# Mutating an antibody Fv against ribonuclease VapC

A lone tryptophan marks the site on the bacterial ribonuclease VapC where this antibody Fv sits, a mostly helical surface mixing aliphatic, polar and acidic residues. All structures here are modelled, so every effect on binding is a prediction, not a measurement.

Target: MSHCVLDCSAALSWVLPGESDAATDALLDTVAAAGAVAPALWPFEVANVLLMAERRGRIMPAERQQALVLLGELQIHIDGQAVARAWTDTLALAQVHRLTVYDASYLELAVRLGLPLASRDMELRSAASACGVSLSI

Starting Fv: VH: QVQLVQSGAEVKKPGASVKVSCKAFGYTSRLDFIHWVRQAPGQGLEWVGWILPRVGITRYAQKFQGRVTMTRDTSISTAYMELSRLRSDDTAVYYCARTDFFSPSKFDSWGQGTMVTVSS VL: DIQMTQSPSSVSASVGDRVTIACQASQYIGSLLNWYQQRPGKAPQLLIYAATNLESGVPSRFSGSGSGTDFTLTINSLQPEDFATYYCQQYLYLIFTFGGGTKLEIK

Modelled complex:
């Protein structure tokens, strides 16, 4: 059983310099032991953030590769139903909570599965709290 | 900075296993890799694999797949390498070495080495 | 795994000489290559990282060059302490491979 829905921002805190703290380290320990779930968008978001960090000179190509190795070794499962809900439940949550549809896909998944949402994005965390699925990180 | 201290020399017979330990002192990074590198007498360096002790994930050189297991005990800041089904050409000095996750090109600490001798 | 071919396997030289050591990767590795010096009975010491960058405390007579698949370590004006074994090492995809080594001996 997966521990949480894992937002891109939370996962990146483990692998980008200067972004981790005690709460995100504890989350890493739990995800390594129990796994996590993410919408189909997640791997694209992760890849894009790492590529942009490299292009800006924040990380070297080796650090991007290491980040993907670490994340690829974790039990992060991609939910198969998130795409089908994009124009229905996900769009409705985006409208109600004033989120992008991309961010709302994480919220929809957390609500549908009854799992806490791990995110560092303040607006997404606020929406997760309103839906009773927030995780403190 | 970080000091790596390894367990003592081992003499083993062919077919046995050996488990070498590497204890870290002054450890300050949460995502350090601990690598194992060996060197047979008069030979070059050979990378065996790494462990990321925080979460226990590992990667091994293809040559050692199926014979090596790397583990750790984070409560005592110690990593382990176990090599099974030993044969005489496994005789080598086994080093542990550290890279910081955000400086992956730099082995910035090496253990003193552990001599493993495999003989009948 | 990526193969690292290092040449020559040994070289004899005199103090004051210029020595060049080559390393070739079996596939493109960009600049993900380091050079190490190892004295007998000692752990290896980093000289050059990311193909061209001199590690702190390493004398400027050492330099690294190359990218892609072909790399060179150059030692200008050899000193007595430079007689050692030198290794290249790649780390693409967190799979680490050492070259076979080059033993630099006094002539």
């Amino acid at each position: 059983m997966s521990h949480c829905v894992l937002d891109c921002s939370a996962a990146l805190s483990w692998v980008l310099p200067g972004e981790s703290d005690a709460a995100t380290d504890a989350l890493l320990d739990t995800v390594a032991a129990a796994g996590a779930v993410a919408p189909a968008l997640w791997p694209f978001e992760v890849a894009n953030v790492l590529l942009m960090a490299e292009r800006r000179g924040r990380i070297m190509p080796a650090e991007r590769q290491q980040a993907l190795v670490l994340l690829g070794e974790l039990q992060i499962h991609i939910d198969g139903q998130a795409v089908a809900r994009a124009w229905t439940d996900t769009l409705a949550l985006a409208q109600v909570h004033r989120l992008t549809v991309y961010d709302a896909s994480y919220l929809e998944l957390a609500v549908r599965l009854g799992l806490p949402l791990a995110s560092r994005d303040m607006e997404l965390r606020s929406a997760a709290s309103a839906c009773g699925v927030s995780l403190s990180i | 900075q970080v000091q790596l201290v390894q367990s003592g020399a081992e003499v083993k017979k062919p077919g046995a296993s050996v488990k070498v330990s590497c204890k870290a002192f002054g450890y300050t990074s949460r995502l350090d890799f601990i690598h194992w590198v060996r060197q047979a007498p008069g030979q070059g360096l050979e990378w065996v694999g790494w462990i990321l002790p925080r979460v226990g994930i590992t990667r091994y050189a293809q040559k050692f797949q199926g014979r090596v297991t790397m583990t750790r005990d984070t409560s005592i800041s110690t990593a382990y390498m176990e090599l099974s089904r030993l044969r005489s050409d496994d005789t080598a000095v086994y080093y542990c070495a550290r890279t910081d996750f955000f400086s992956p090109s730099k082995f910035d600490s090496w253990g003193q080495g552990t001599m493993v001798t495999v003989s009948s | 795994d990526i193969q690292m071919t290092q040449s020559p396997s040994s070289v004899s030289a005199s103090v004051g000489d210029r020595v060049t050591i080559a390393c070739q990767a079996s596939q493109y590795i960009g600049s993900l290559l380091n050079w190490y010096q190892q004295r007998p009975g000692k752990a290896p010491q980093l000289l050059i990282y990311a193909a061209t960058n001199l590690e702190s405390g390493v004398p400027s007579r050492f330099s690294g060059s190359g990218s892609g698949t072909d790399f060179t370590l150059t030692i200008n004006s050899l000193q007595p302490e430079d007689f050692a074994t030198y290794y290249c090492q790649q780390y693409l995809y967190l799979i680490f491979t050492f070259g076979g080594g080059t033993k630099l001996e006094i002539k």

Antibody residues are labelled HC (heavy chain) or LC (light chain) and numbered sequentially along each chain; unlabelled residues belong to VapC. Each variant is built on and compared with the reference, the best design so far.

## 1. HC P104S and LC N53R

HC P104 in CDR-H3 rests against Q66, while LC N53 in CDR-L2 has no lasting target contact. The pair of mutations is predicted to improve binding and enters the reference. HC S104 hydrogen-bonds to E63 through backbone and side chain, LC R53 meets M60, and HC S105 bonds to Q66. Replacing proline frees a backbone NH, which may help, although neither mutation is tested alone.

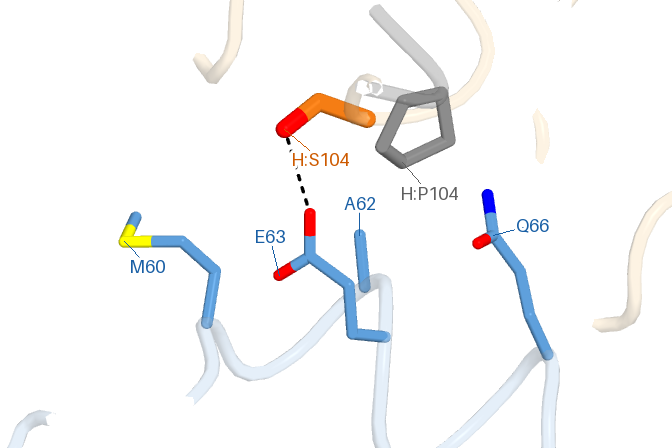
HC P104S near E63 and Q66, with the old side chain gray, the new one orange and target residues blue. Here and below, any dashes link polar atoms that lie close in one sampled model; the text follows the consensus of the predictions, so the two can differ.

## 2. HC S103T and LC Y93I

HC S103 in CDR-H3 grazes E63, and LC Y93 in CDR-L3 brushes Q65 and V69. The modelled interface deteriorates. Both replacements remain marginal to the interface, so the contacts do not explain the loss.

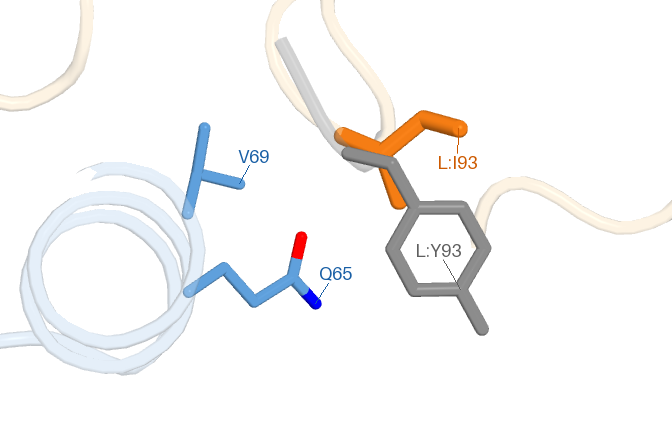
LC Y93I beside Q65 and V69.

## 3. HC R54Y and HC F101Y

HC R54 in CDR-H2 forms a salt bridge with D29; HC F101 in CDR-H3 lies against V15, Q66 and A67. This variant is predicted to impair binding severely. HC Y54 only skims D25 and D29, while HC Y101 leaves V15 and hydrogen-bonds to the A67 backbone. The lost charge pair and a hydroxyl in nonpolar surroundings may both contribute.

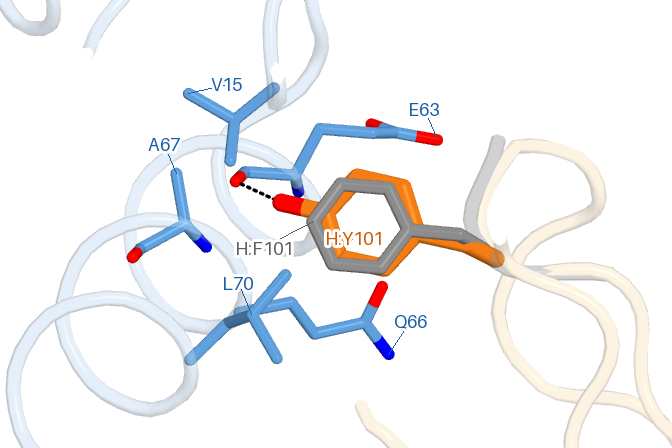
HC F101Y among V15, Q66 and A67.

## 4. HC F101W and HC F102M

These CDR-H3 neighbours share V15, with HC F101 also touching Q66 and A67, and HC F102 covering L16 and P17. Predicted binding is essentially unchanged, and the reference stays. HC W101 adds L70 contact and hydrogen bonds to V15 and Q66, but HC M102 retains only P17. Gains and losses may cancel.

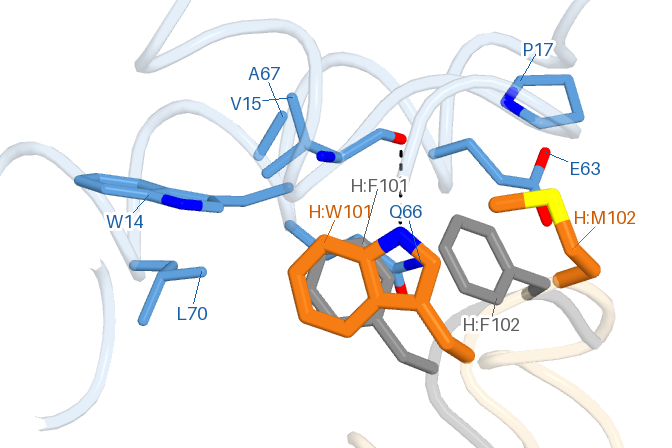
HC F101W and HC F102M with V15, P17, Q66 and L70.

## 5. LC L94I

LC L94 in CDR-L3 contacts Q66 and V69. With isoleucine the modelled interface holds steady, so leucine remains. The isomer reaches the same partners, apparently offering equivalent chemistry.

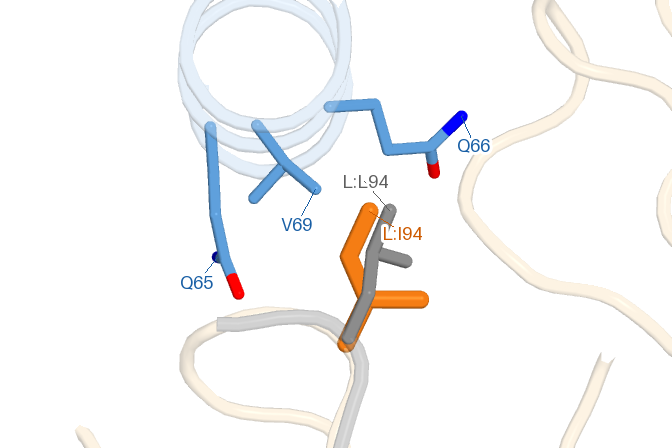
LC L94I next to Q66 and V69.

## 6. HC R54G and LC L32V

HC R54 pairs with D29, and LC L32 in CDR-L1 leans on A62. Together the mutations are predicted to impair binding. LC V32 keeps A62, but glycine cannot form the salt bridge. HC R30 switches to D29, abandoning W14 and D25, which suggests that one arginine cannot serve both aspartates.

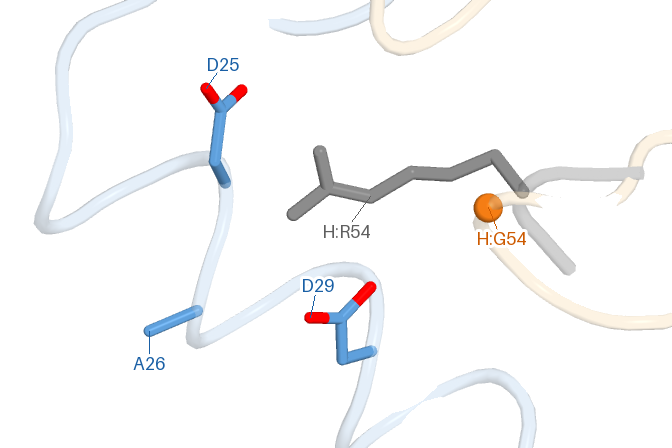
HC R54G near D25 and D29.

## 7. LC L94S

LC L94 presents a purely nonpolar side chain to Q66 and V69. The modelled interface improves with serine, giving a new reference. LC S94 keeps V69 and hydrogen-bonds to Q66, which loses its bond to HC S105. HC F33 now touches Q66, and HC W50 touches V69. A small polar group probably suits the glutamine amide better than leucine or isoleucine does.

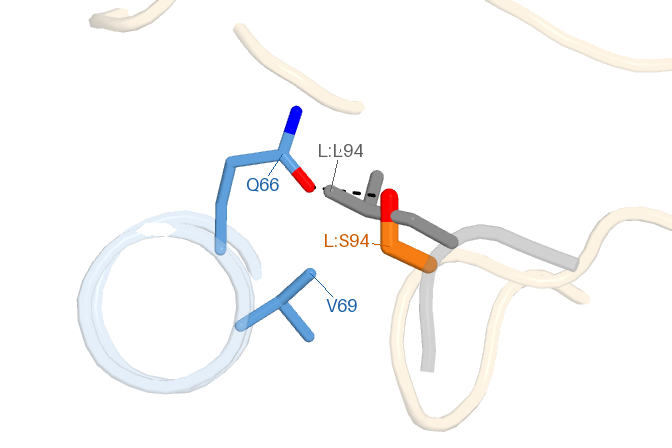
LC L94S with Q66 and V69.

## 8. LC Y93L

In the reference, LC Y93 hydrogen-bonds to Q65 through its backbone. Leucine leaves predicted binding about level and is not adopted. The bond persists, presumably because it needs no particular side chain.

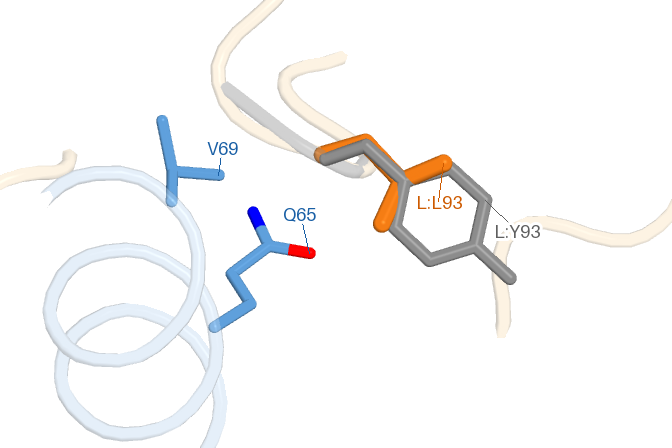
LC Y93L alongside Q65 and V69.

## 9. HC R30H and HC F101Y

HC R30 in CDR-H1 hydrogen-bonds to S20 and the W14 backbone and forms a salt bridge with D25. HC F101 contacts V15, Q66, A67 and L70. The modelled interface deteriorates sharply. HC H30 holds only W14, and HC Y101 trades A67 and L70 for bonds to the V15 and E63 backbones. These bonds apparently cannot offset the losses, though the tyrosine's own effect is again unresolved.

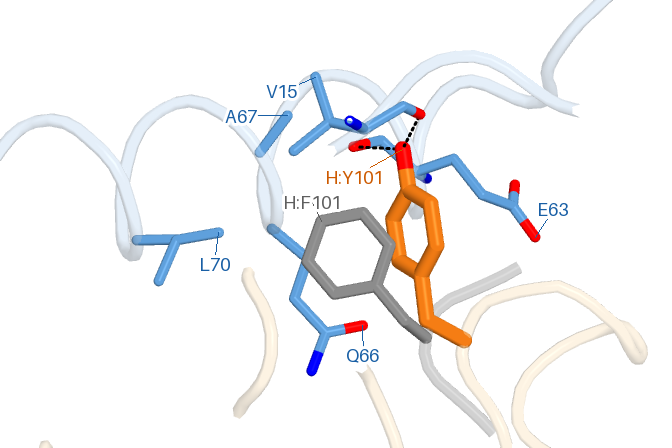
HC F101Y amid V15, E63, A67 and L70.

## 10. HC R30N and LC Y49R

HC R30 engages W14, S20 and D25, whereas the framework residue LC Y49 has no consistent target partner. The mutations are predicted to impair binding. HC N30 manages just a hydrogen bond to D25, LC R49 stays unengaged, and LC S94 loses its Q66 bond. Asparagine probably lacks the reach and charge this position needs.

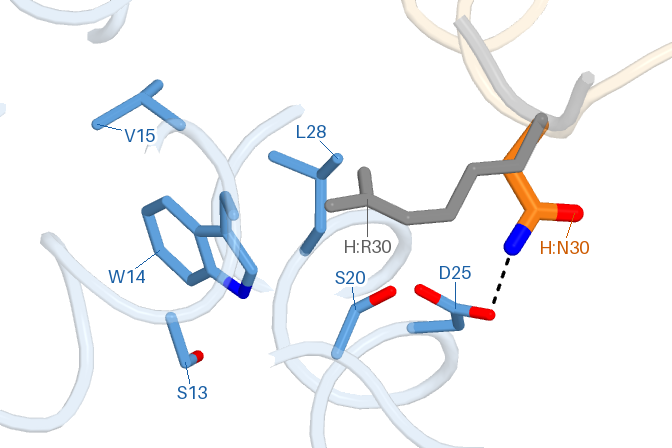
HC R30N near W14, S20 and D25.

## 11. LC R53Y and LC Y93K

LC R53 lies against M60, and the LC Y93 backbone bonds to Q65. The modelled interface is no better or worse, so the reference stands. Both contacts survive, suggesting that a tyrosine ring can cover the methionine as arginine does.

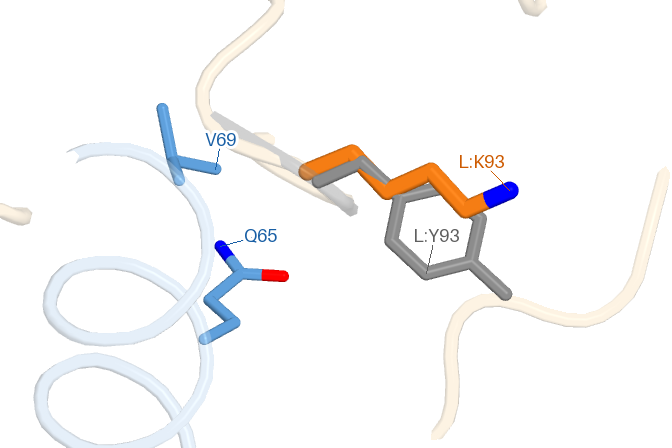
LC Y93K beside Q65 and V69.

## 12. HC L31I and LC R53V

HC L31 in CDR-H1 lightly contacts W14, L28 and L70; LC R53 covers M60. This combination is predicted to impair binding greatly. HC I31 keeps its faint contacts, but LC V53 loses M60, and hydrogen bonds from HC S104 and LC S94 disappear. Valine may be too short, or isoleucine's branching may disturb the heavy-chain loops.

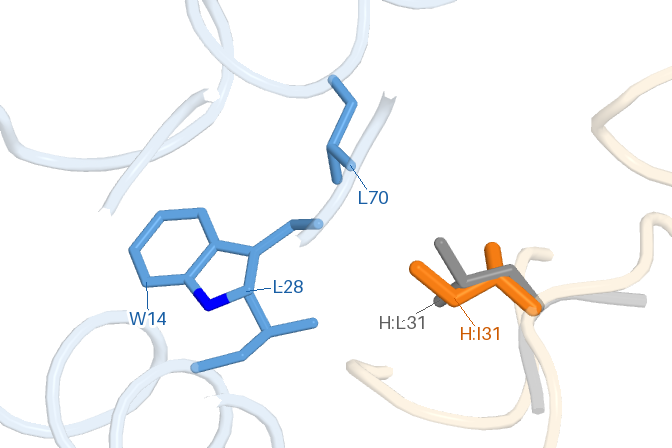
HC L31I with W14, L28 and L70.

## 13. HC S104N and LC S94L

HC S104 hydrogen-bonds to A62 and E63, and LC S94 to Q66. On replacing both serines, the modelled interface deteriorates. HC N104 merely grazes Q66, while LC L94 resumes nonpolar contact with Q66 and V69. The missing hydrogen bonds are the likely cause.

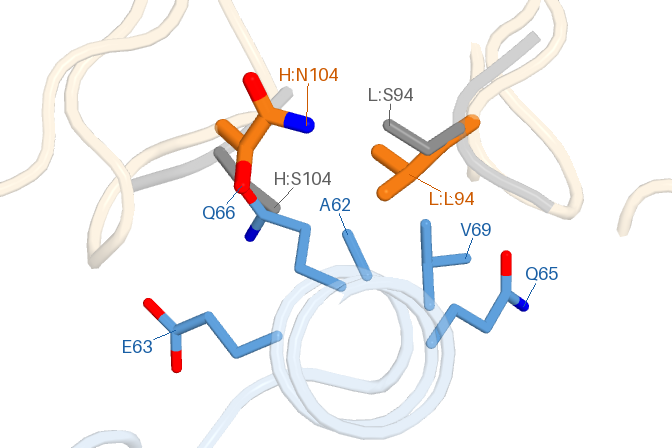
HC S104N and LC S94L around A62, E63, Q66 and V69.

## 14. HC V55I and HC F101L

HC V55 in CDR-H2 sits against L28 and A32, and HC F101 against V15, Q66, A67 and L70. The variant is predicted to improve binding and becomes the reference. HC I55 keeps the same partners, HC L101 retains V15 and Q66, and HC L52 gains L70. The nonpolar surfaces may fit more closely, but neither mutation can be credited separately.

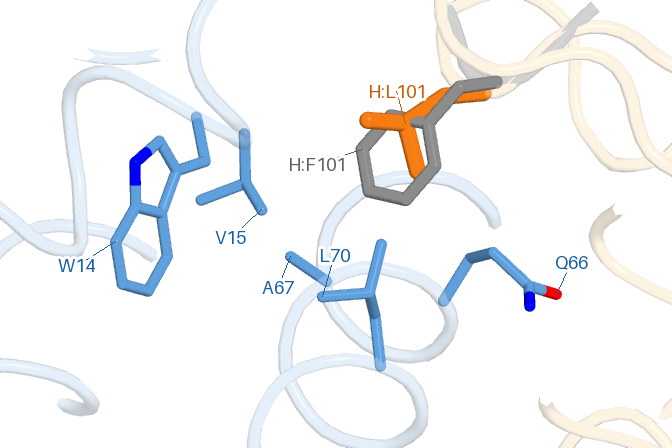
HC F101L among V15, Q66 and L70.

## The resulting design and what VapC favors

The best design carries HC V55I, HC F101L, HC P104S, LC N53R and LC L94S, which together are predicted to improve binding greatly over the start, with a confidently modelled interface.

Final Fv: VH: QVQLVQSGAEVKKPGASVKVSCKAFGYTSRLDFIHWVRQAPGQGLEWVGWILPRIGITRYAQKFQGRVTMTRDTSISTAYMELSRLRSDDTAVYYCARTDLFSSSKFDSWGQGTMVTVSS VL: DIQMTQSPSSVSASVGDRVTIACQASQYIGSLLNWYQQRPGKAPQLLIYAATRLESGVPSRFSGSGSGTDFTLTINSLQPEDFATYYCQQYLYSIFTFGGGTKLEIK

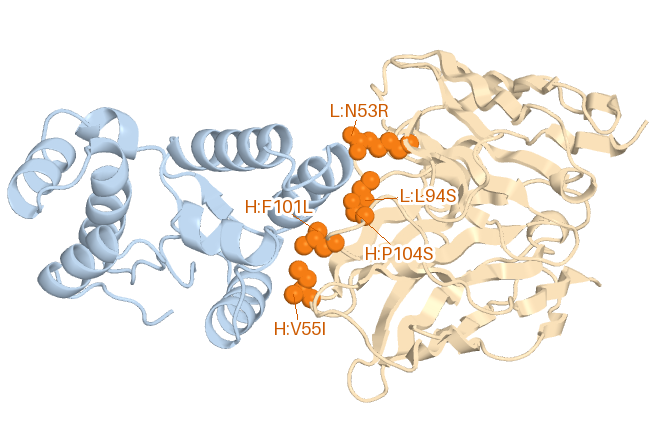
The final complex, with VapC pale blue, the Fv pale orange and side chains that differ from the start as orange spheres.

The predictions favor arginines facing the acidic residues: HC R30 at D25, where it also reaches W14 and S20, and HC R54 at D29. HC R59 pairs similarly with E73 but is untested. Around A62, E63 and Q66, they favor small hydrogen-bonding residues, HC S104 and LC S94. Nonpolar side chains at HC 55, HC 101 and HC 102 suit L28, A32 and the stretch from V15 to P17, while M60 appears to need a large partner at LC 53, either arginine or tyrosine. LC 93 bonds through its backbone and tolerates leucine or lysine.

The models argue against replacing HC R30 or HC R54, enlarging the two serines, placing tyrosine at HC 101, or introducing β-branched residues at HC 31, HC 103, LC 53 or LC 93. These cautions come from paired mutations, so each applies less certainly to a single position.